Designing a minibinder for isopenicillin N synthase

A phenylalanine on one of the target's strands offers a binder two kinds of grip: a backbone to hydrogen-bond with and an aromatic ring to pack around. It belongs to the Fe2OG dioxygenase domain of isopenicillin N synthase from Flavobacterium sp.

Target sequence: LIRYPFLENYPPLKLGPDGEKLSFEHHQDVSLITVLYQTAIPNLQVETAEGYLDIPVSDEHFLVNCGTYMAHITNGYYPAPVHRVKYINAERLSIPFFANL

The starting minibinder, 94 residues long: GRRYRVVFDKDSVSIFDENGNEIGRQKDDVVSLIDEDGVSSFEVPRPGTFLLPIDLAKELKNVKSEEELKDVLAYLAIVIIVAFIAKAYKKLSQ

Backbone model:
């Protein structure tokens, strides 16, 4: 369980190479898969050939991401997408479940 | 932790719990979650990130505690992991 409370004195924001303010820099998950529930506040972006795109938000869906272990054991058939978390100064809830064997 | 048994056939993969009950299955492009109340199914997505409806996991309707939530998420994750691996290996072996 990860809770993102509203904080007035949060550490300095990170900037992506495109100037986007970030709470988490780009990364790939180190897991087989990640099952994520989060409140419907847009904060995730995935890297594509066209740059970083916002992931649609929904509090009626889980977001399922493949991790680097899945990419490895499937020879890249299920790649681990590079993604990052935008800075949003709002109270939100994020519940990731990092699944491995 | 919990232990699961996975059986690979030519056209399908089945997942069994410690009591021998089938709790998950992947055949063709369909993944099934199996419990005493019935079967819920979804299509194996193409590579990438995807959204899975929360109401697909019927066990979530009866969740009363954080520990029950973790158990349901673990069950869901294992079925998805096995289904993705099975799908990928079928494609790589063709």
């Amino acid at each position: 369980l990860i809770r993102y409370p509203f904080l007035e004195n949060y550490p300095p924001l990170k900037l992506g190479p495109d100037g986007e303010k970030l709470s988490f820099e780009h990364h790939q998950d180190v897991s087989l898969i990640t099952v994520l529930y989060q409140t419907a506040i847009p904060n995730l972006q995935v890297e594509t050939a066209e740059g970083y795109l916002d992931i649609p938000v929904s509090d009626e869906h889980f977001l399922v991401n493949c991790g680097t272990y899945m990419a490895h054991i499937t020879n890249g058939y299920y790649p681990a997408p590079v993604h990052r978390v935008k800075y949003i100064n709002a109270e939100r809830l994020s519940i990731p479940f990092f699944a491995n064997l | 932790g919990r232990r699961y048994r996975v059986v690979f056939d030519k056209d399908s993969v089945s997942i069994f719990d410690e009591n021998g009950n089938e709790i998950g299955r992947q055949k063709d492009d369909v993944v099934s979650l199996i419990d005493e109340d019935g079967v819920s199914s979804f299509e194996v997505p193409r590579p990438g990130t995807f959204l899975l409806p929360i109401d697909l996991a019927k066990e979530l309707k009866n969740v009363k505690s954080e520990e029950e939530l973790k158990d349901v998420l673990a069950y869901l994750a294992i079925v998805i992991i096995v289904a993705f691996i099975a799908k990928a290996y079928k494609k790589l072996s063709q």

All structures and binding effects here are computed, not measured, and may be mistaken.

That phenylalanine is target F62. Binder residues 49 to 53 form a strand that pairs with target F62 and V64, while the binder's second helix runs from target F97 past I33 and M70 to Y77 and Y78. Below, residues belong to the binder unless introduced as the target's. Each variant is made from and compared with the reference, the best design so far.

Problem. Loop residue P45 grazes target Y78, strand residue F50 pairs with target V64, and helix residue F84 rests on target C66, M70 and Y78. Is predicted binding worse or better with P45D, F50Y and F84W?

Solution. Far worse, and the start remains the reference. No reliable bound structure emerges, so contacts cannot explain the loss. Tryptophan may be too large for position 84, but any of the changes could be responsible.

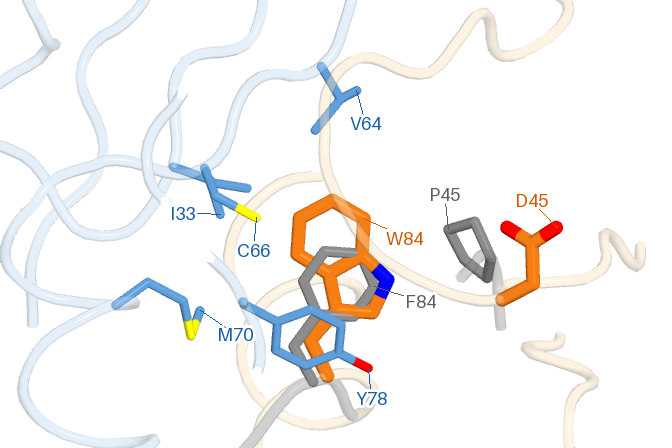
F84W and P45D near target M70 and Y78, with old side chains gray, new ones orange and target residues blue. In every panel, a dashed line is a polar contact in that particular model; only those that persist from model to model count as bonds in the text.

Problem. In the second helix, A74 touches target F97, and Y89 hydrogen-bonds to the backbone of target I73. Is predicted binding preserved with A74S and Y89A?

Solution. Yes, essentially preserved, and the reference stays. Serine only brushes target F97, and alanine makes no steady contact, suggesting that the tyrosine's hydrogen bond contributes little.

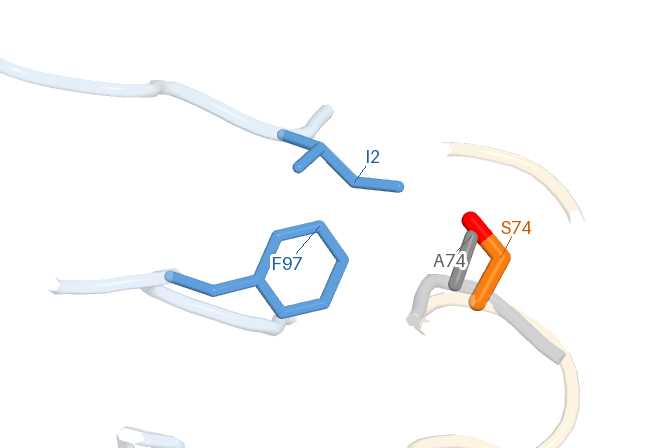
A74S beside target I2 and F97.

Problem. Loop residue V44 lightly touches target Y78, and helix residue K87 grazes target Y77 and Y78. Determine whether predicted binding rises after V44L and K87N.

Solution. Yes, it rises, and both changes are carried forward. L44 remains peripheral, while N87 hydrogen-bonds to target Y78. R46 settles against target Y77, and Y89 loses its hydrogen bond. A better fit around the target tyrosines may explain the gain, though neither change is isolated.

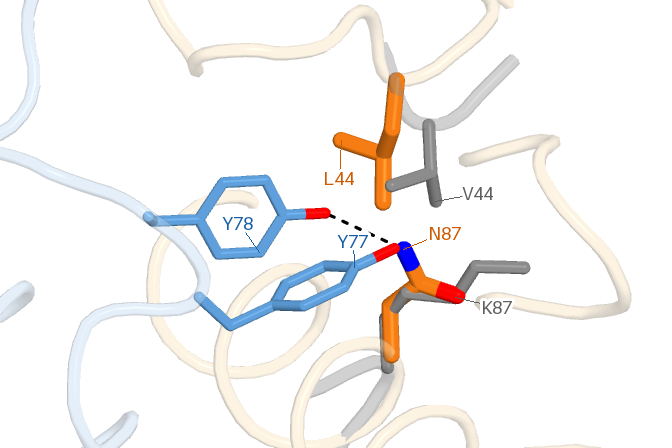
K87N and V44L beside target Y77 and Y78.

Problem. Helix residue L73 lies against target F62 and F97. Compare the L73V variant with the reference: which is expected to bind more tightly?

Solution. Neither; they look equivalent, so leucine stays. Valine reaches both rings and also target V35, so a smaller hydrophobic side chain seems sufficient here.

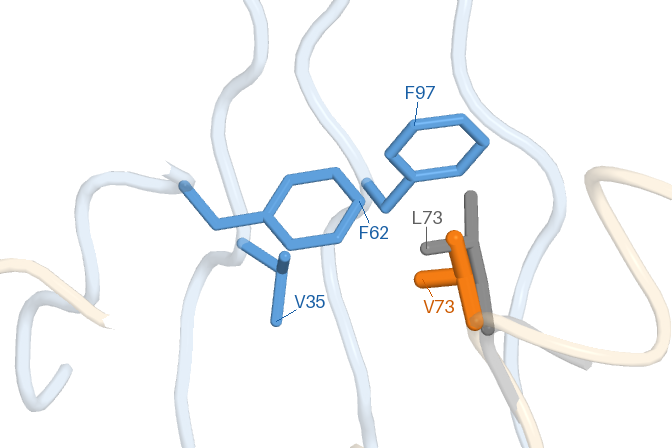
L73V among target V35, F62 and F97.

Problem. F50 pairs with target V64, loop residue I54 sits against target Y37, E60, H61 and F62, and helix residue A77 skims target I33, F97 and A99. Are F50Y, I54L and A77S a help, a hindrance or neither for predicted binding?

Solution. A hindrance, and they are dropped. Y50 keeps the pairing and S77 touches only lightly, but L54 loses target Y37, the binder shifts, and L73 leaves target F62. Leucine's different branching may fit less well, although the two added hydroxyls could also be costly on this oily surface.

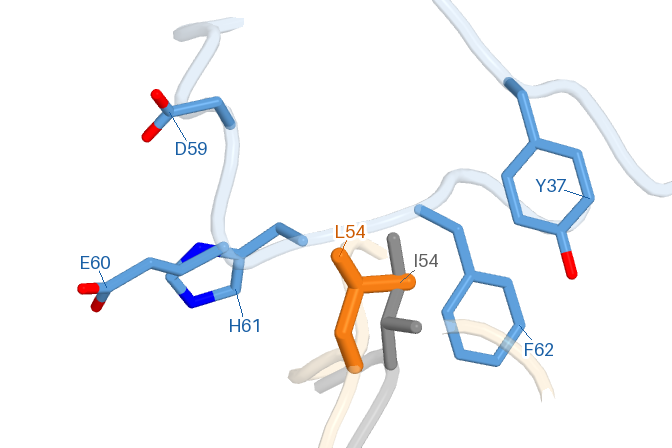
I54L beside target Y37, E60, H61 and F62.

Problem. F50 lies along target V64, A77 is barely in contact, and F84 nestles among target I33, C66, M70 and Y78. Is modelled binding worse or better with F50N, A77T and F84Y?

Solution. Worse, so the reference stands. T77 packs against target I33 and A99, and Y84 keeps most of the old ring's partners. However, N50 loses the pairing with target V64, and the hydrogen bonds from G48 to target C66 and from T49 to target N65 disappear. A loosened strand is a plausible cause.

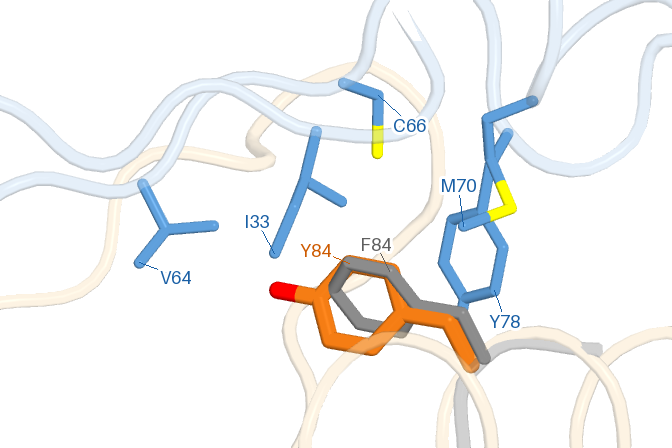
F84Y among target I33, C66, M70 and Y78.

Problem. Helix residue L76 leans on target F62. Is predicted binding preserved in the L76Y variant?

Solution. Yes, essentially preserved, though the change is not kept. Tyrosine still meets target F62. L56 gains contact with target Y37 and E60 as I54 loosens its hold there, so gains and losses may cancel.

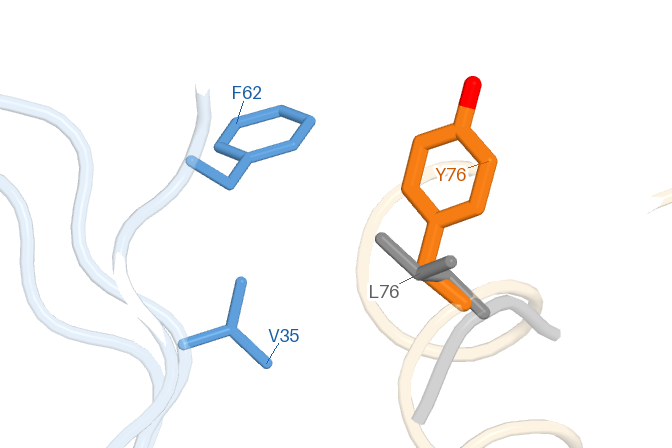
L76Y beside target V35 and F62.

Problem. I54 touches target Y37 and E60 through F62. In the second helix, E66 has no steady contact and A77 only faint ones. Determine whether computed binding rises after I54W, E66M and A77Y.

Solution. No, it falls, and the reference holds. W54 loses target H61, and M66 stays clear of the target. Y77 reaches target V35, F97 and A99 and hydrogen-bonds to the backbone of target F97, but L73 and L76 both leave target F62. The bulky rings may wedge the helix away from that phenylalanine.

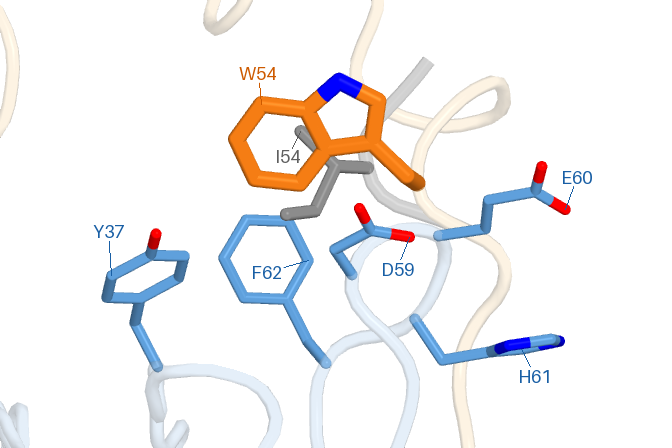
I54W beside target Y37, E60, H61 and F62.

Problem. Loop residue R46 rests on target Y77. Which is predicted to bind more tightly, the R46K variant or the reference?

Solution. The R46K variant, which becomes the reference. Lysine has no steady contact, but P47 now meets target Y77 and Y78, and T49 meets target L63. Other contacts are lost, including the backbone bond from G48 to target C66. The benefit may come from the loop resettling, though the contacts give no clear explanation.

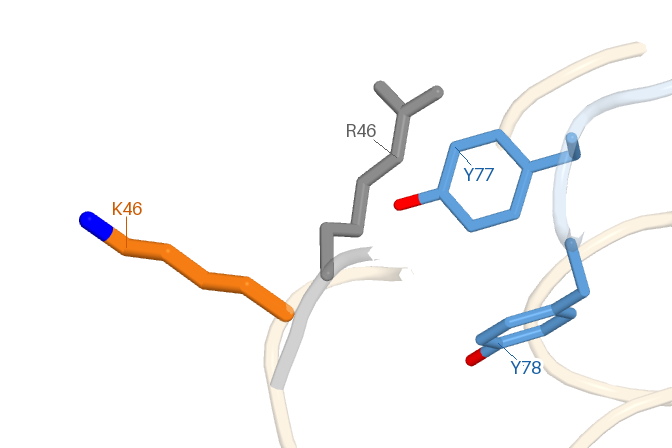
R46K near target Y77 and Y78.

Problem. F50 pairs with target V64. On the helix, I81 fills a patch of target L32, I33, M70, A99 and L101, and A88 faces target T74, Y77 and Y78. What is your verdict on F50L, I81L and A88I for predicted binding: help, hindrance or neither?

Solution. A large hindrance, and none is kept. The binder shifts, and L50 abandons the pairing for target P79 and P81. L81 loses target M70 and A99, and I88 loses target Y77. All the new side chains are hydrophobic, which suggests that shape matters as well as oiliness.

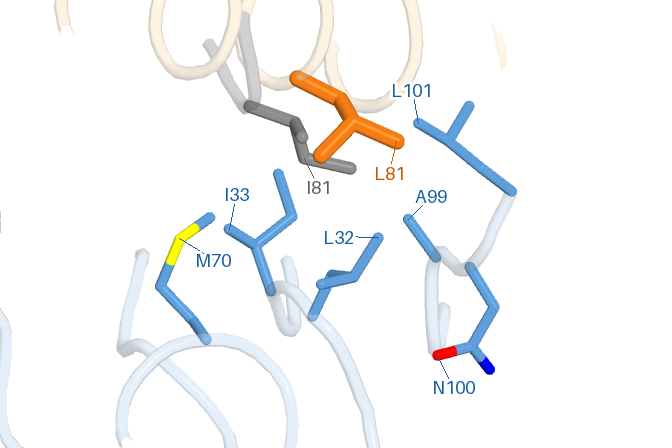
I81L among target L32, I33, M70, A99 and L101.

Problem. Strand residue L51 covers target H61 and L63, I81 occupies its hydrophobic patch, and F84 touches target C66, M70 and Y78. Is predicted binding worse or better with L51A, I81E and F84V?

Solution. Worse, leaving the reference in place. The strand slips so that A51 pairs with target V64. E81 retains only target I33, and V84 loses target C66. Smaller side chains and a charge on a nonpolar patch probably weaken the packing.

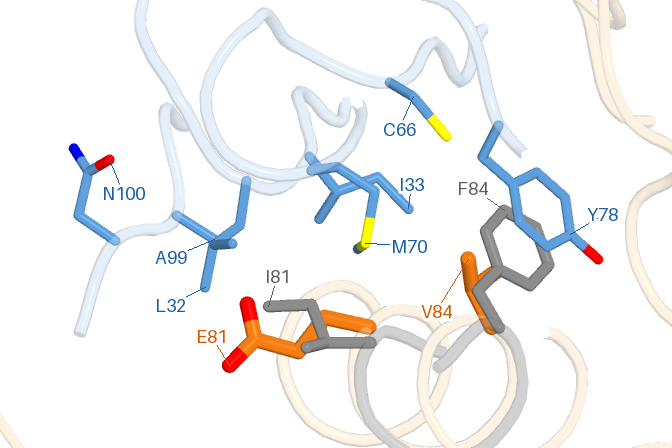
I81E and F84V near target I33, C66, M70 and Y78.

Problem. Loop residue P47 touches target Y77 and Y78. T49, at the strand's start, touches target L63 and hydrogen-bonds to target N65, while N87 bonds to target Y78. Is predicted binding preserved with P47S, T49L and N87R?

Solution. Preserved and improved, making this the reference. S47 only grazes target Y78, but L49 spreads over target V46, L63 and N65, and R87 lies on target Y77 while bonding to target Y78. G48 and Y89 regain their hydrogen bonds. Leucine's broader packing may outweigh threonine's lost bond, though the credit cannot be separated.

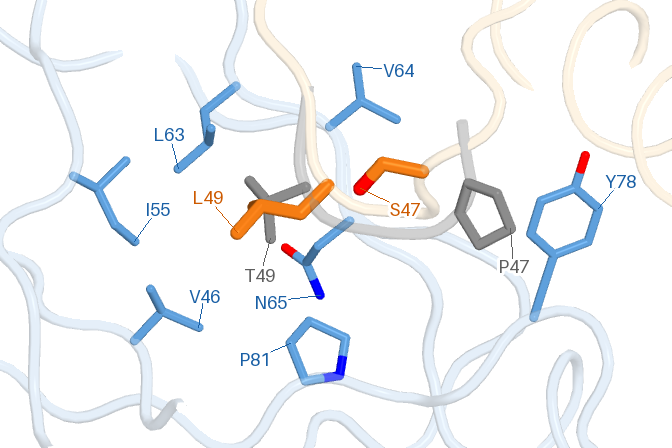
T49L and P47S near target V46, L63, N65 and Y78.

Problem. Loop residue G48 makes a backbone bond with target C66, L49 covers target V46, L63 and N65, and F84 meets target I33, C66, M70 and Y78. Determine whether modelled binding rises after G48F, L49F and F84V.

Solution. No, it falls steeply, and the changes are discarded. F48 takes over the patch L49 held, and F49 pairs with target V64, normally F50's partner. V84 keeps only target M70 and Y78. A strand out of register and an underfilled pocket are likely contributors.

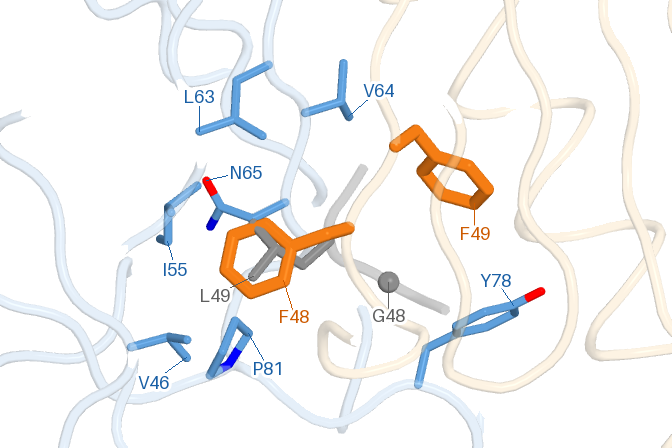
G48F and L49F near target V46, L63, V64 and N65.

Problem. Strand residue L52 pairs with target F62, A74 brushes target F97, and A77 touches target I33. Compare the variant carrying L52Y, A74Y and A77L with the reference: which is expected to bind more tightly?

Solution. The reference, by a wide margin, so it stays. The variant cannot be placed reliably on the target, leaving no contacts to inspect. All three side chains grow, so crowding is a reasonable guess.

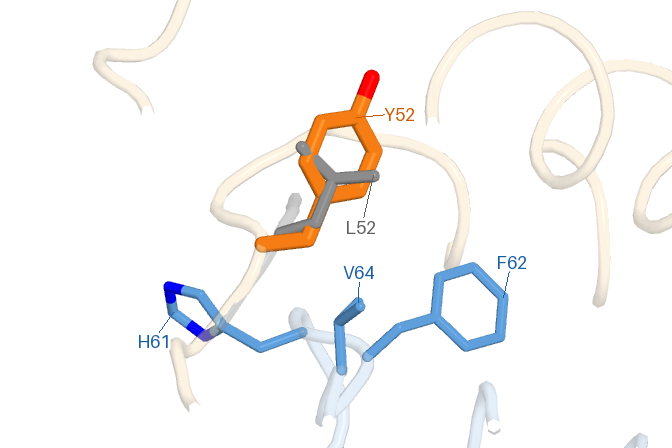
L52Y beside target H61, F62 and V64.

Problem. R87 lies on target Y77 and hydrogen-bonds to target Y78. Does R87M help predicted binding, hinder it, or neither?

Solution. Neither, really, and the reference is unchanged. Methionine packs against target Y78 without the hydrogen bond, suggesting that neither that bond nor the positive charge is essential.

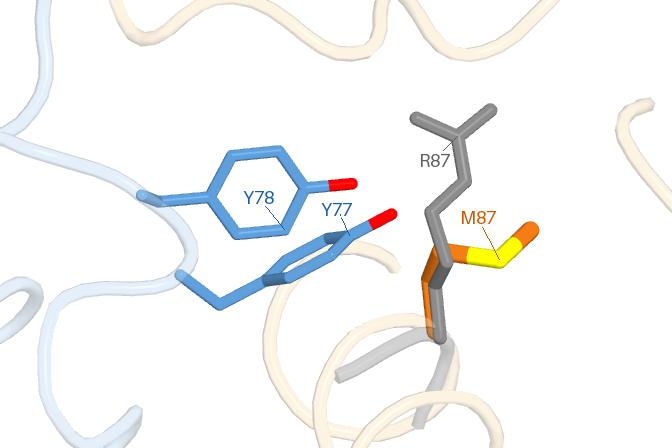
R87M beside target Y77 and Y78.

Problem. K46 grazes target Y78, loop residue A57 has no steady contact, and R87 engages target Y77 and Y78. Is predicted binding worse or better with K46R, A57I and R87N?

Solution. Better, and all three are kept. R46 rests on target Y77 and hydrogen-bonds to its backbone, I57 reaches target F62, and N87 keeps the bond to target Y78. L49, L52 and L92 gain contact with target P81, V64 and Y77, respectively. Extra hydrophobic cover for target F62 may help, but it is not isolated. Since lysine earlier outperforms arginine at position 46, arginine's return is not necessarily a gain in itself.

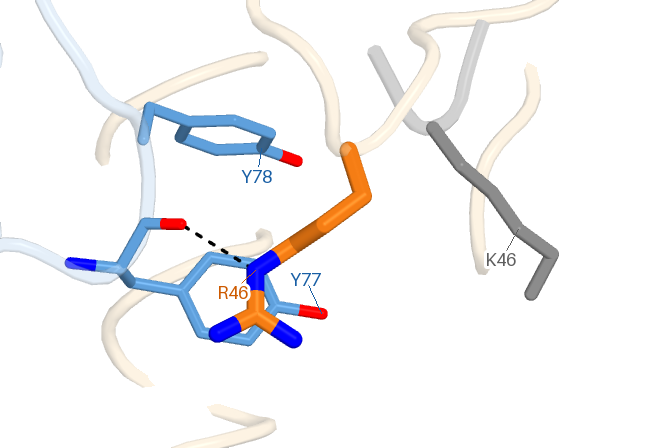
K46R beside target Y77 and Y78.

This last variant is the best overall and is predicted to bind far better than the start, with a confidently modelled interface. Its net changes are V44L, P47S, T49L, A57I and K87N.

Final sequence: GRRYRVVFDKDSVSIFDENGNEIGRQKDDVVSLIDEDGVSSFELPRSGLFLLPIDLIKELKNVKSEEELKDVLAYLAIVIIVAFIANAYKKLSQ

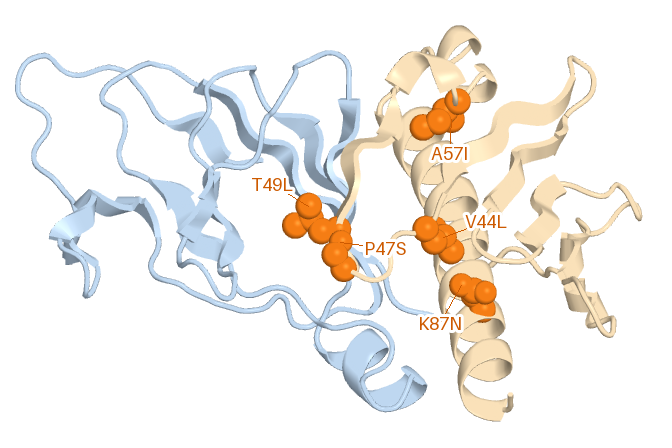
The final complex, with the target pale blue, the binder pale orange and side chains that differ from the start as orange spheres.

The predictions favor a binder strand held in register, with the backbones of G48, F50, L52 and I54 bonded to target C66, V64, F62 and E60, respectively. Leucines at 49 and 51 cover target L63, and the aliphatic side chains of I54, I57, L60, L73 and L76 surround target F62. Valine at 73 or tyrosine at 76 is tolerated.

Along the second helix, the predictions favor isoleucine at 81 and phenylalanine at 84 against target I33 and M70, with small alanines at 77 and 88. The rim near target Y77 and Y78 is more forgiving, accepting asparagine, arginine or methionine at binder position 87. The designs to avoid appear to be those that displace the strand, crowd the helix face, or put a charge or a gap into the hydrophobic patch. Every variant that alters F50, I54, A77, I81 or F84 is predicted to bind less well, although each carries several changes, so the individual costs remain uncertain.